# Substitutions in a minibinder directed at a DUF3168 domain-containing protein

The target was a DUF3168 domain-containing protein.

Target sequence: MVNPDLELQGAIVARLKARAGLTAKVAQRIYDRPPTNAPFPYVEYGESQVIRDDVGCLKSNLIYVTIHVWSQYSGGFKELKELIHEVVEALDEAPLVLPSHRLISITRQDTRHFKDPDEVTTHGVVEFVARVETPA

Starting binder sequence: MREEFERRRRRLLAEIDRLGVPDAARRFLEERFDYMERAYPRPNARAAERLVARELRRLERFLREKR

Predicted starting complex, target first:
């Protein structure tokens, strides 16, 4: 049985890579660990936190994950907000299929954006929570 | 978990102070670390360290090269 956190990551990354509005901007630059000097803009798969939340006799987990977007657009937050929008549209309430678990839901929580001290780099964070059931 | 998160936060702030980074950079690193506390239902020291340690190393390199 593969870890549901890992299966969720695979499904999320595949979904993001299939979102044309996103890939028009980041191409395939959707990283687990961004390389040094990664070209902007890009997406980074953030850390996850798995919270056990069984429902009766059903094995269930809540998986919290953050998706990060990075931009160096010279005109402010426009590109960053567009990236956040594409990530939200790709994943919010998405019917992801996991190999050995069942996704009940994936829902966008908060979004945040920051400007780096260099005044050029901007950073967006999109928070998700997913409920994943494991068959008996 | 809360205790571990606060210990790592103190260590990070001490390292930032040792490096003498500009005030704006210090505030940025603090803001990012503190955000990770509320981005997850429980304090996530791993997520906080991953995000901030990379930025701190970049700033350390920048400061060294500028001198």
């Amino acid at each position: 049985m593969v870890n549901p956190d890992l299966e969720l990551q695979g499904a999320i990354v595949a979904r993001l890579k299939a979102r044309a509005g996103l890939t028009a901007k980041v191409a395939q630059r959707i990283y687990d660990r961004p390389p040094t000097n990664a070209p902007f803009p890009y997406v980074e798969y953030g850390e996850s936190q798995v919270i056990r939340d069984d429902v009766g006799c059903l094995k269930s987990n809540l998986i919290y994950v953050t998706i990060h977007v990075w931009s160096q657009y010279s005109g402010g937050f426009k590109e960053l907000k567009e990236l956040i929008h594409e990530v939200v549209e790709a994943l919010d309430e998405a019917p992801l299929v996991l190999p050995s678990h069942r996704l009940i839901s994936i829902t966008r929580q908060d979004t945040r954006h920051f400007k780096d001290p260099d005044e050029v780099t901007t950073h967006g964070v999109v928070e998700f929570v997913a409920r994943v059931e494991t068959p008996a | 978990m809360r205790e571990e998160f606060e210990r790592r936060r103190r260590r990070l702030l001490a390292e930032i102070d040792r490096l003498g980074v500009p005030d704006a950079a210090r505030r940025f690193l603090e803001e990012r670390f503190d955000y990770m506390e509320r981005a997850y239902p429980r304090p996530n020291a791993r997520a906080a360290e991953r995000l901030v340690a990379r930025e701190l190393r970049r700033l350390e390199r920048f400061l060294r090269e500028k001198r």

All structures and outcomes described here were computed predictions, and none was tested by experiment.

## 1. Leucine 51 to glutamine

Changing leucine 51 to glutamine likely gave a much poorer binder than the starting design, which remained the running best. Leu51, in helix 3, had rested against the target's Trp70 and His123. With glutamine, no reliable binding arrangement emerged, suggesting that a polar amide was a poor partner for these rings.

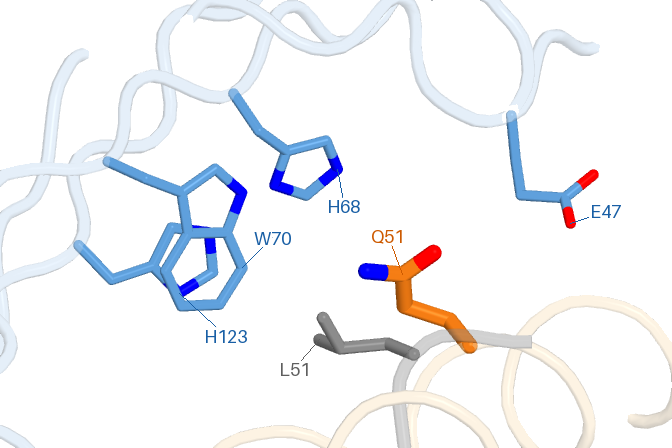
Leucine 51 (gray) to glutamine (orange), with target residues Glu47, His68, Trp70 and His123 in blue. In every panel, a dashed line is a polar contact in that particular model; only those that persist from model to model count as bonds in the text.

## 2. Phenylalanine 28 to tyrosine

Placed in the running best, phenylalanine 28 to tyrosine appeared highly unfavorable to predicted binding. Phe28, in helix 2, had lain against Asp116 and Pro117 in a target loop. The variant could not be positioned with confidence, perhaps because the added hydroxyl was hard to accommodate there.

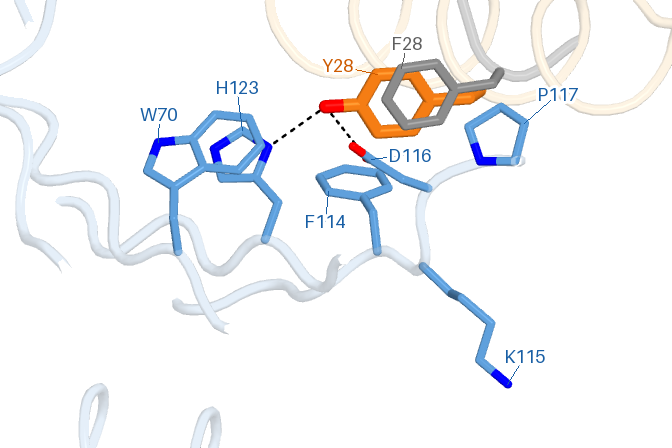
Phenylalanine 28 to tyrosine, with target residues including Phe114, Asp116 and Pro117.

## 3. Glutamate 55 to leucine

The glutamate 55 to leucine variant was predicted to bind far more strongly and became the running best. Glu55, in helix 3, had held a negative charge near the target's Asp116, whereas leucine packed against the target's Trp70 and Pro117. The binder's Leu29 also reached Pro117, and its Arg32 gained a hydrogen bond to the backbone of target Lys115. Relief of repulsion and new nonpolar contact probably both contributed.

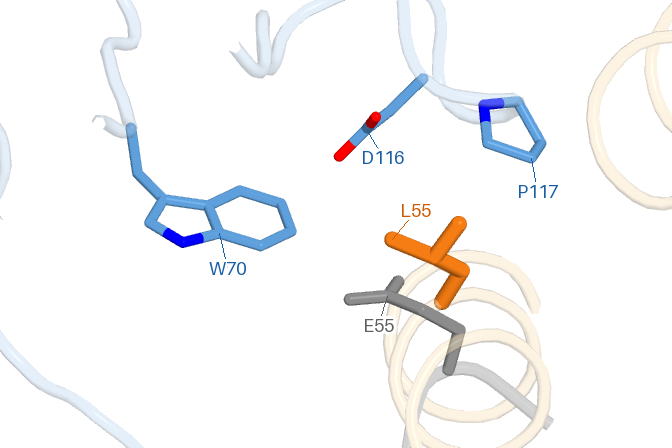
Glutamate 55 to leucine, with target residues Trp70, Asp116 and Pro117.

## 4. Leucine 51 to glutamine, with Leu55 present

The expected effect of leucine 51 to glutamine on the affinity of the new running best was severely detrimental. Replacing the leucine that met the target's Trp70 and His123 again left no dependable model of the complex. The nearby Leu55 of the binder apparently could not compensate.

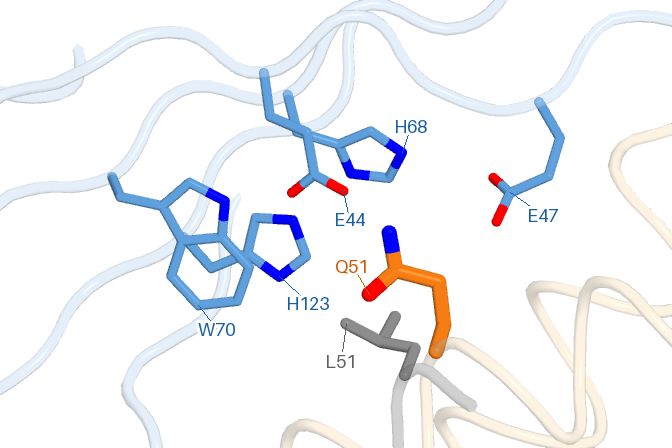
Leucine 51 to glutamine, with target residues including His68, Trp70 and His123.

## 5. Proline 41 to glycine

With proline 41 to glycine, modelled binding deteriorated sharply from the running best. Pro41, in a binder loop, had sat against the target's Ile51 and Tyr64. Glycine kept no consistent contact, and the binder shifted so that its Pro43 and Asn44 met Tyr64 instead. Proline probably supplied both a nonpolar surface and a stiff backbone.

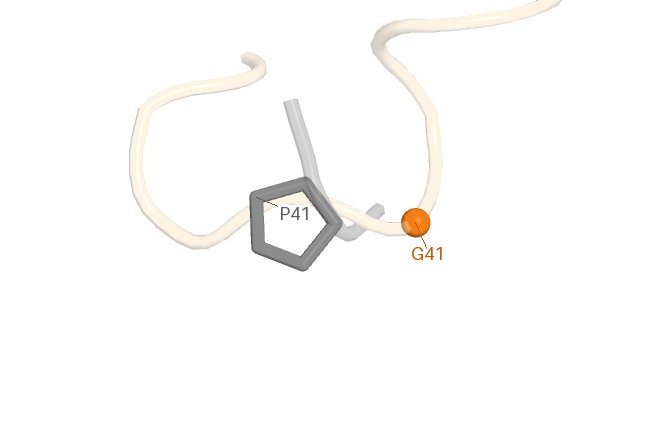
Proline 41 to glycine, with the earlier binder superimposed on the new pose and no target residue near enough to be drawn.

## 6. Leucine 29 to glutamate

Leucine 29 to glutamate, in helix 2, likely made a far poorer binder than the running best. Leucine had touched the target's Pro117, but glutamate found no steady partner. The binder moved, its Phe28 also left Pro117, and its Arg32 and Tyr35 lost hydrogen bonds to target Lys115 and Glu127. A carboxylate may have been ill suited to this acidic target loop.

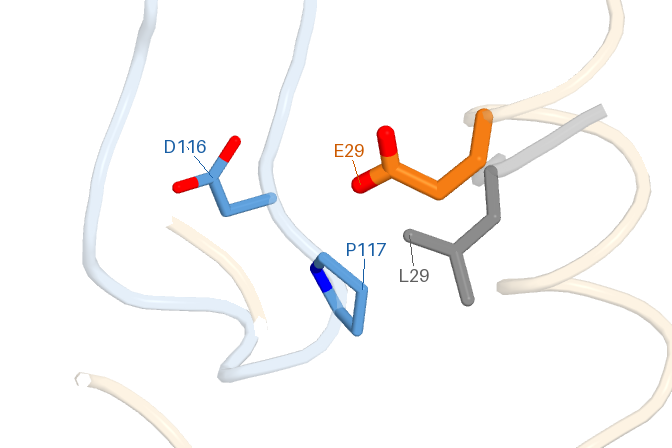
Leucine 29 to glutamate, with target residues Asp116 and Pro117.

## 7. Leucine 55 to aspartate

In the running best, leucine 55 to aspartate seemed strongly unfavorable to computed binding. Packing against the target's Trp70 and Pro117 gave way to a negative charge near its Asp116. Both acidic residues had thus fared much worse than leucine, which pointed to charge and polarity more than to chain length.

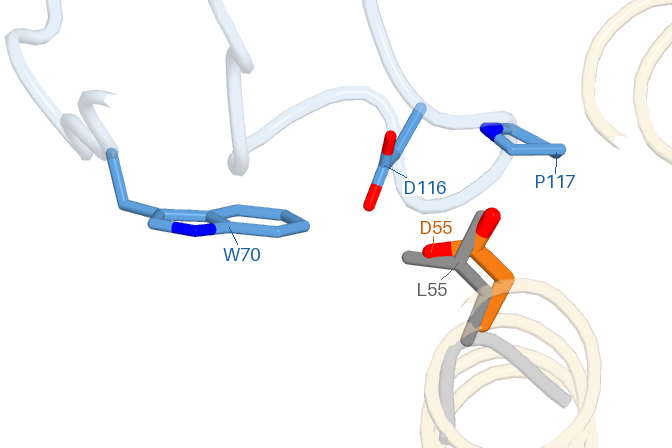
Leucine 55 to aspartate, with target residues Trp70, Asp116 and Pro117.

## 8. Asparagine 44 to serine

Set against the running best, the asparagine 44 to serine variant was a much weaker binder in the prediction. Asn44, in the binder loop, had only grazed the target's Glu47 and Gln49, and serine still brushed Gln49. Elsewhere, binder Arg58 lost contact with target Thr121. These small changes did not explain so large an effect.

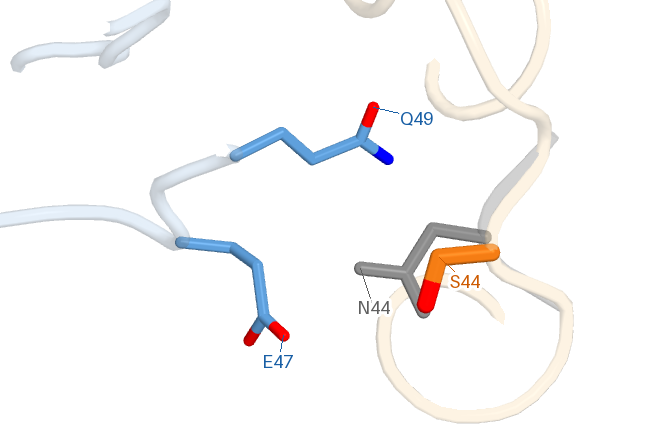
Asparagine 44 to serine, with target residues Glu47 and Gln49.

## 9. Tyrosine 40 to alanine

For tyrosine 40 to alanine, the predicted effect on affinity was a large loss from the running best. From the binder loop, Tyr40 had spread across the target's strand residues Glu47, Ser48, Gln49, Tyr64 and Thr66, hydrogen bonding to Thr66 and the backbone of Glu47. Alanine yielded no trustworthy placement of the binder, suggesting that the tyrosine was an anchor that a methyl group could not replace.

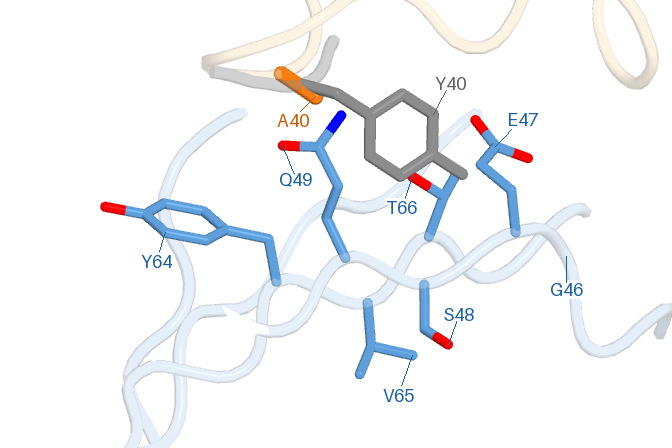
Tyrosine 40 to alanine, with target residues including Glu47, Ser48, Gln49, Tyr64 and Thr66.

## 10. Alanine 25 to tyrosine

With alanine 25 to tyrosine, computed binding fell below that of the running best. Either residue at this helix 2 position contacted the target's Pro117, but with tyrosine the binder's Leu29 and Leu59 no longer did, and its Arg32 lost the hydrogen bond to target Lys115. The larger ring may have held its neighbors away from the loop.

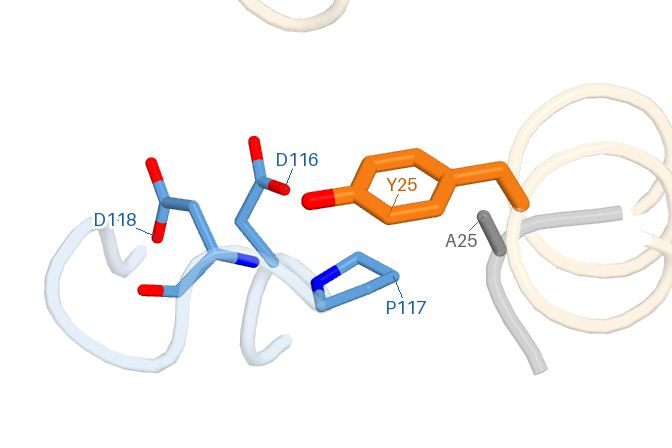
Alanine 25 to tyrosine, with target residues Asp116, Pro117 and Asp118.

## 11. Arginine 32 to tyrosine

Arginine 32 to tyrosine, in helix 2, likely produced a much poorer binder than the running best. Arginine had lain on the target's Phe114, formed a salt bridge with its Asp116, and hydrogen bonded to its His123 and Lys115 backbone. Tyrosine packed against Phe114 and His123 without any of these polar bonds, perhaps because its rigid ring could not aim the hydroxyl at a partner.

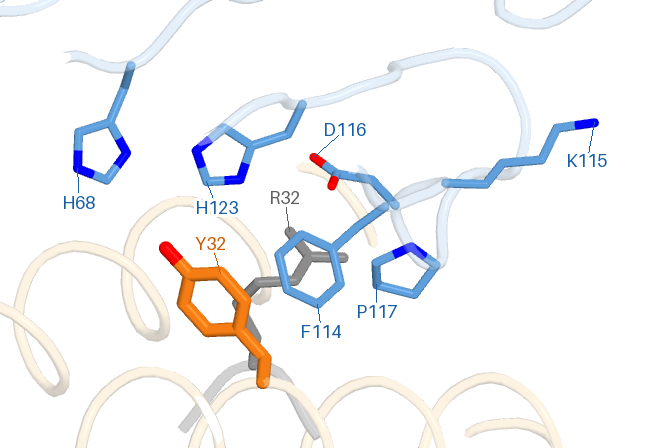
Arginine 32 to tyrosine, with target residues including Phe114, Lys115, Asp116 and His123.

## 12. Arginine 32 to glutamine

Arginine 32 to glutamine appeared favorable to predicted binding, and it joined Leu55 in a new running best. Glutamine kept the contact with target Phe114 and the hydrogen bond to target His123, while giving up the bonds to Lys115 and Asp116. The binder's Phe28, Ala39 and Pro41 gained contacts with the target's Phe114, Glu127 and Gln49, respectively, although others lapsed, including that of binder Leu29 with target Pro117. The salt bridge was apparently dispensable, and a shorter polar side chain may have let the helix settle more favorably.

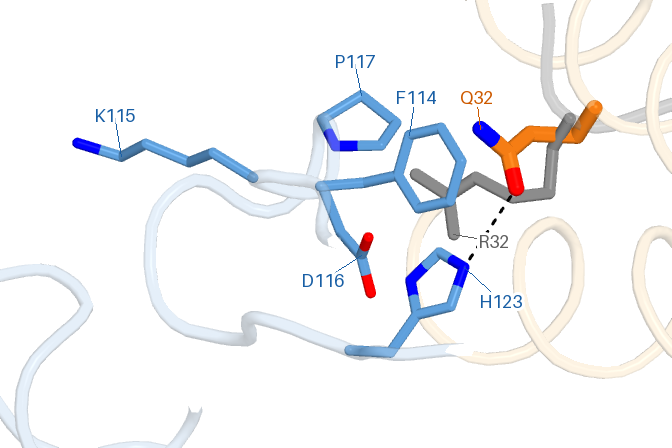
Arginine 32 to glutamine, with target residues including Phe114, Lys115, Asp116 and His123.

## 13. Leucine 55 to proline

Compared with the new running best, the leucine 55 to proline variant was expected to bind far more weakly. In that background, Leu55 had met the target's Trp70, Asp116 and His123, whereas proline reached only Asp116. Binder Gln32 also lost its hydrogen bond to His123. Lacking a backbone amide hydrogen, proline may have distorted helix 3 besides losing the aromatic contacts.

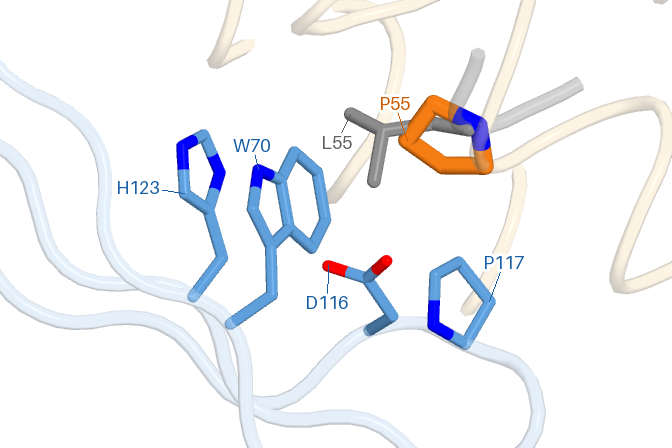
Leucine 55 to proline, with target residues Trp70, Asp116, Pro117 and His123.

## 14. Phenylalanine 28 to asparagine

The modelled effect of phenylalanine 28 to asparagine on the affinity of the running best was detrimental. The ring had extended along the target from Phe114 to Pro117. Asparagine still touched Pro117 and formed a hydrogen bond to the backbone of target Lys115, while binder Glu31 gained a salt bridge with target Arg112. These polar gains apparently did not repay the loss of broad packing.

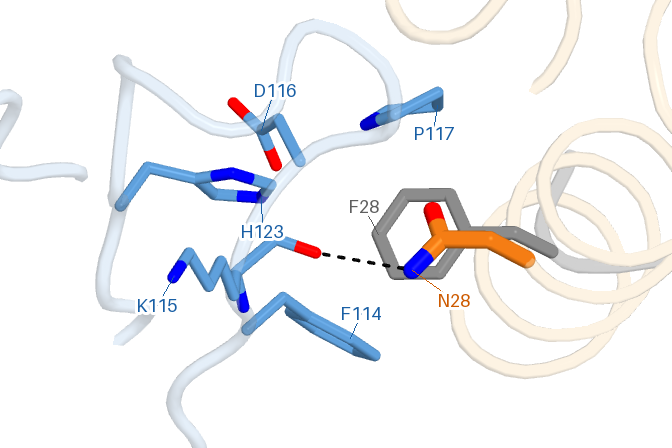
Phenylalanine 28 to asparagine, with target residues including Phe114, Lys115, Asp116 and Pro117.

## 15. Alanine 47 to leucine

With alanine 47 to leucine, predicted binding dropped far below the running best. Both residues at this helix 3 position contacted the target's Glu47. Farther away, the binder's Phe28 and Gln32 came off target Phe114, while its Tyr35 gained a hydrogen bond to target His68. The extra bulk may have altered how helix 2 was seated.

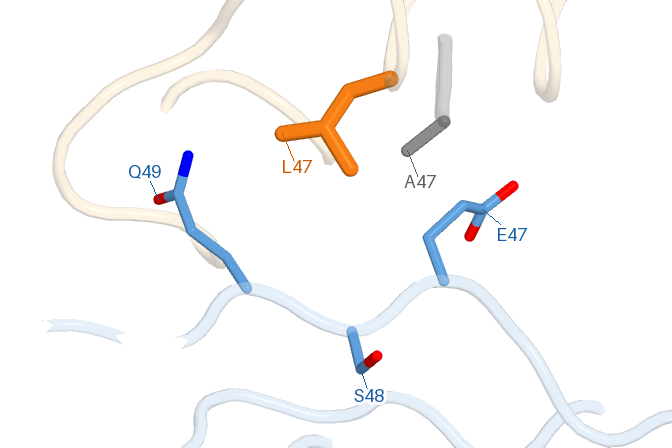
Alanine 47 to leucine, with target residues Glu47, Ser48 and Gln49.

## 16. Tyrosine 35 to phenylalanine

Tyrosine 35 to phenylalanine gave a binder predicted to be on par with the running best, and it was not carried forward. Either ring, projecting from helix 2, lay against the target's Arg112, Phe114 and Val125. Only tyrosine hydrogen bonded to target Glu127, so that bond seemed to add little.

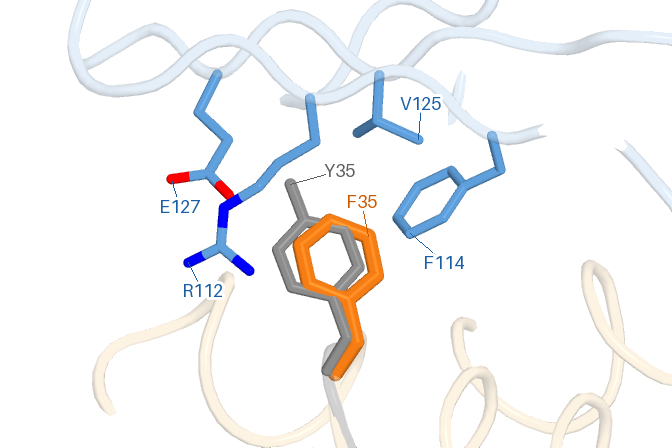
Tyrosine 35 to phenylalanine, with target residues Arg112, Phe114, Val125 and Glu127.

## 17. Phenylalanine 28 to tyrosine, with Gln32 and Leu55 present

Introduced into this running best, phenylalanine 28 to tyrosine again seemed highly unfavorable to computed binding. Tyrosine stayed against the target's Phe114, Asp116 and Pro117 and hydrogen bonded to Asp116, but lost contact with Lys115. Binder Arg46 also lost its salt bridge with target Glu47. Fitting the hydroxyl and stripping it of water may have cost more than the new bond returned.

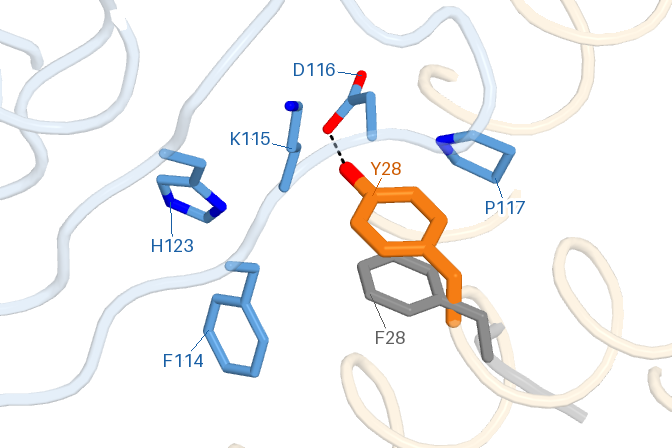
Phenylalanine 28 to tyrosine, with target residues including Phe114, Lys115, Asp116 and Pro117.

## 18. Alanine 47 to serine

The alanine 47 to serine variant was predicted to be a much weaker binder than the running best. Alanine had rested on the target's Glu47, whereas serine only skimmed its Gln49, Thr66 and Glu127. The binder shifted, parting its Gln32 from the hydrogen bond with target His123 and its Tyr35 from target Phe114. Together with the leucine result, this suggested a position needing both small size and low polarity.

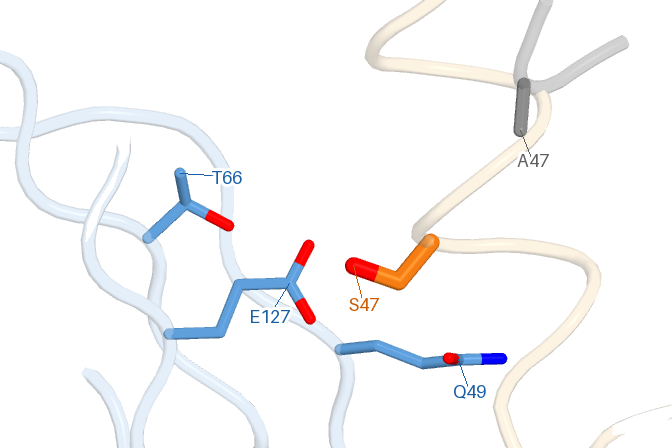
Alanine 47 to serine, with the earlier binder superimposed on the new pose, and target residues Gln49, Thr66 and Glu127.

## The best design and what the target favored

The best design overall combined glutamate 55 to leucine with arginine 32 to glutamine. It was predicted to bind far better than the starting design, and its interface was modelled with confidence.

Final binder sequence: MREEFERRRRRLLAEIDRLGVPDAARRFLEEQFDYMERAYPRPNARAAERLVARLLRRLERFLREKR

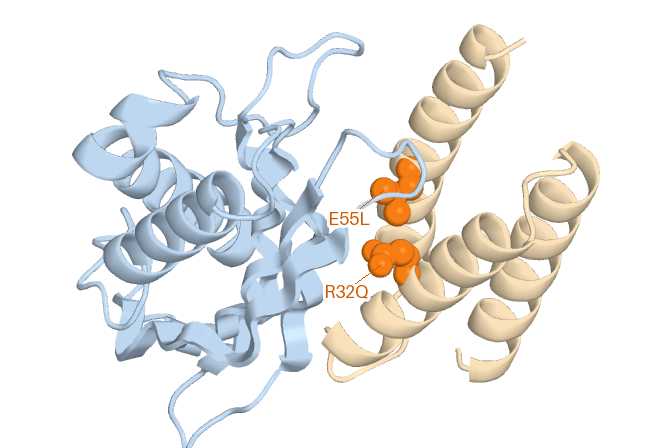
The final complex, with the target in pale blue, the binder in pale orange and the substituted side chains, Gln32 and Leu55, as orange spheres.

The predictions favored a binder that brought nonpolar side chains to the target's Trp70 and to its segment from Phe114 to Pro117. Leucines at binder positions 51 and 55 served the tryptophan, while phenylalanine at 28 and a small residue at 25 served the segment. Binder position 32 did best with glutamine, a flexible polar residue able to hydrogen bond to target His123, and position 35 accepted an aromatic ring with or without a hydroxyl. Against the target's strands, the predictions favored keeping the binder's Tyr40, rigid Pro41 and small, nonpolar Ala47, as well as Asn44 for reasons that remained unclear.

The binder features to avoid, according to the predictions, were acidic residues at 29 or 55 near the target's acidic loop, proline at 55, glutamine at 51, and any trimming of 40 or 41. Tyrosine was disfavored at 25, 28 and 32, as was added bulk or polarity at 47. A new hydrogen bond at position 28 did not make up for giving up the phenylalanine.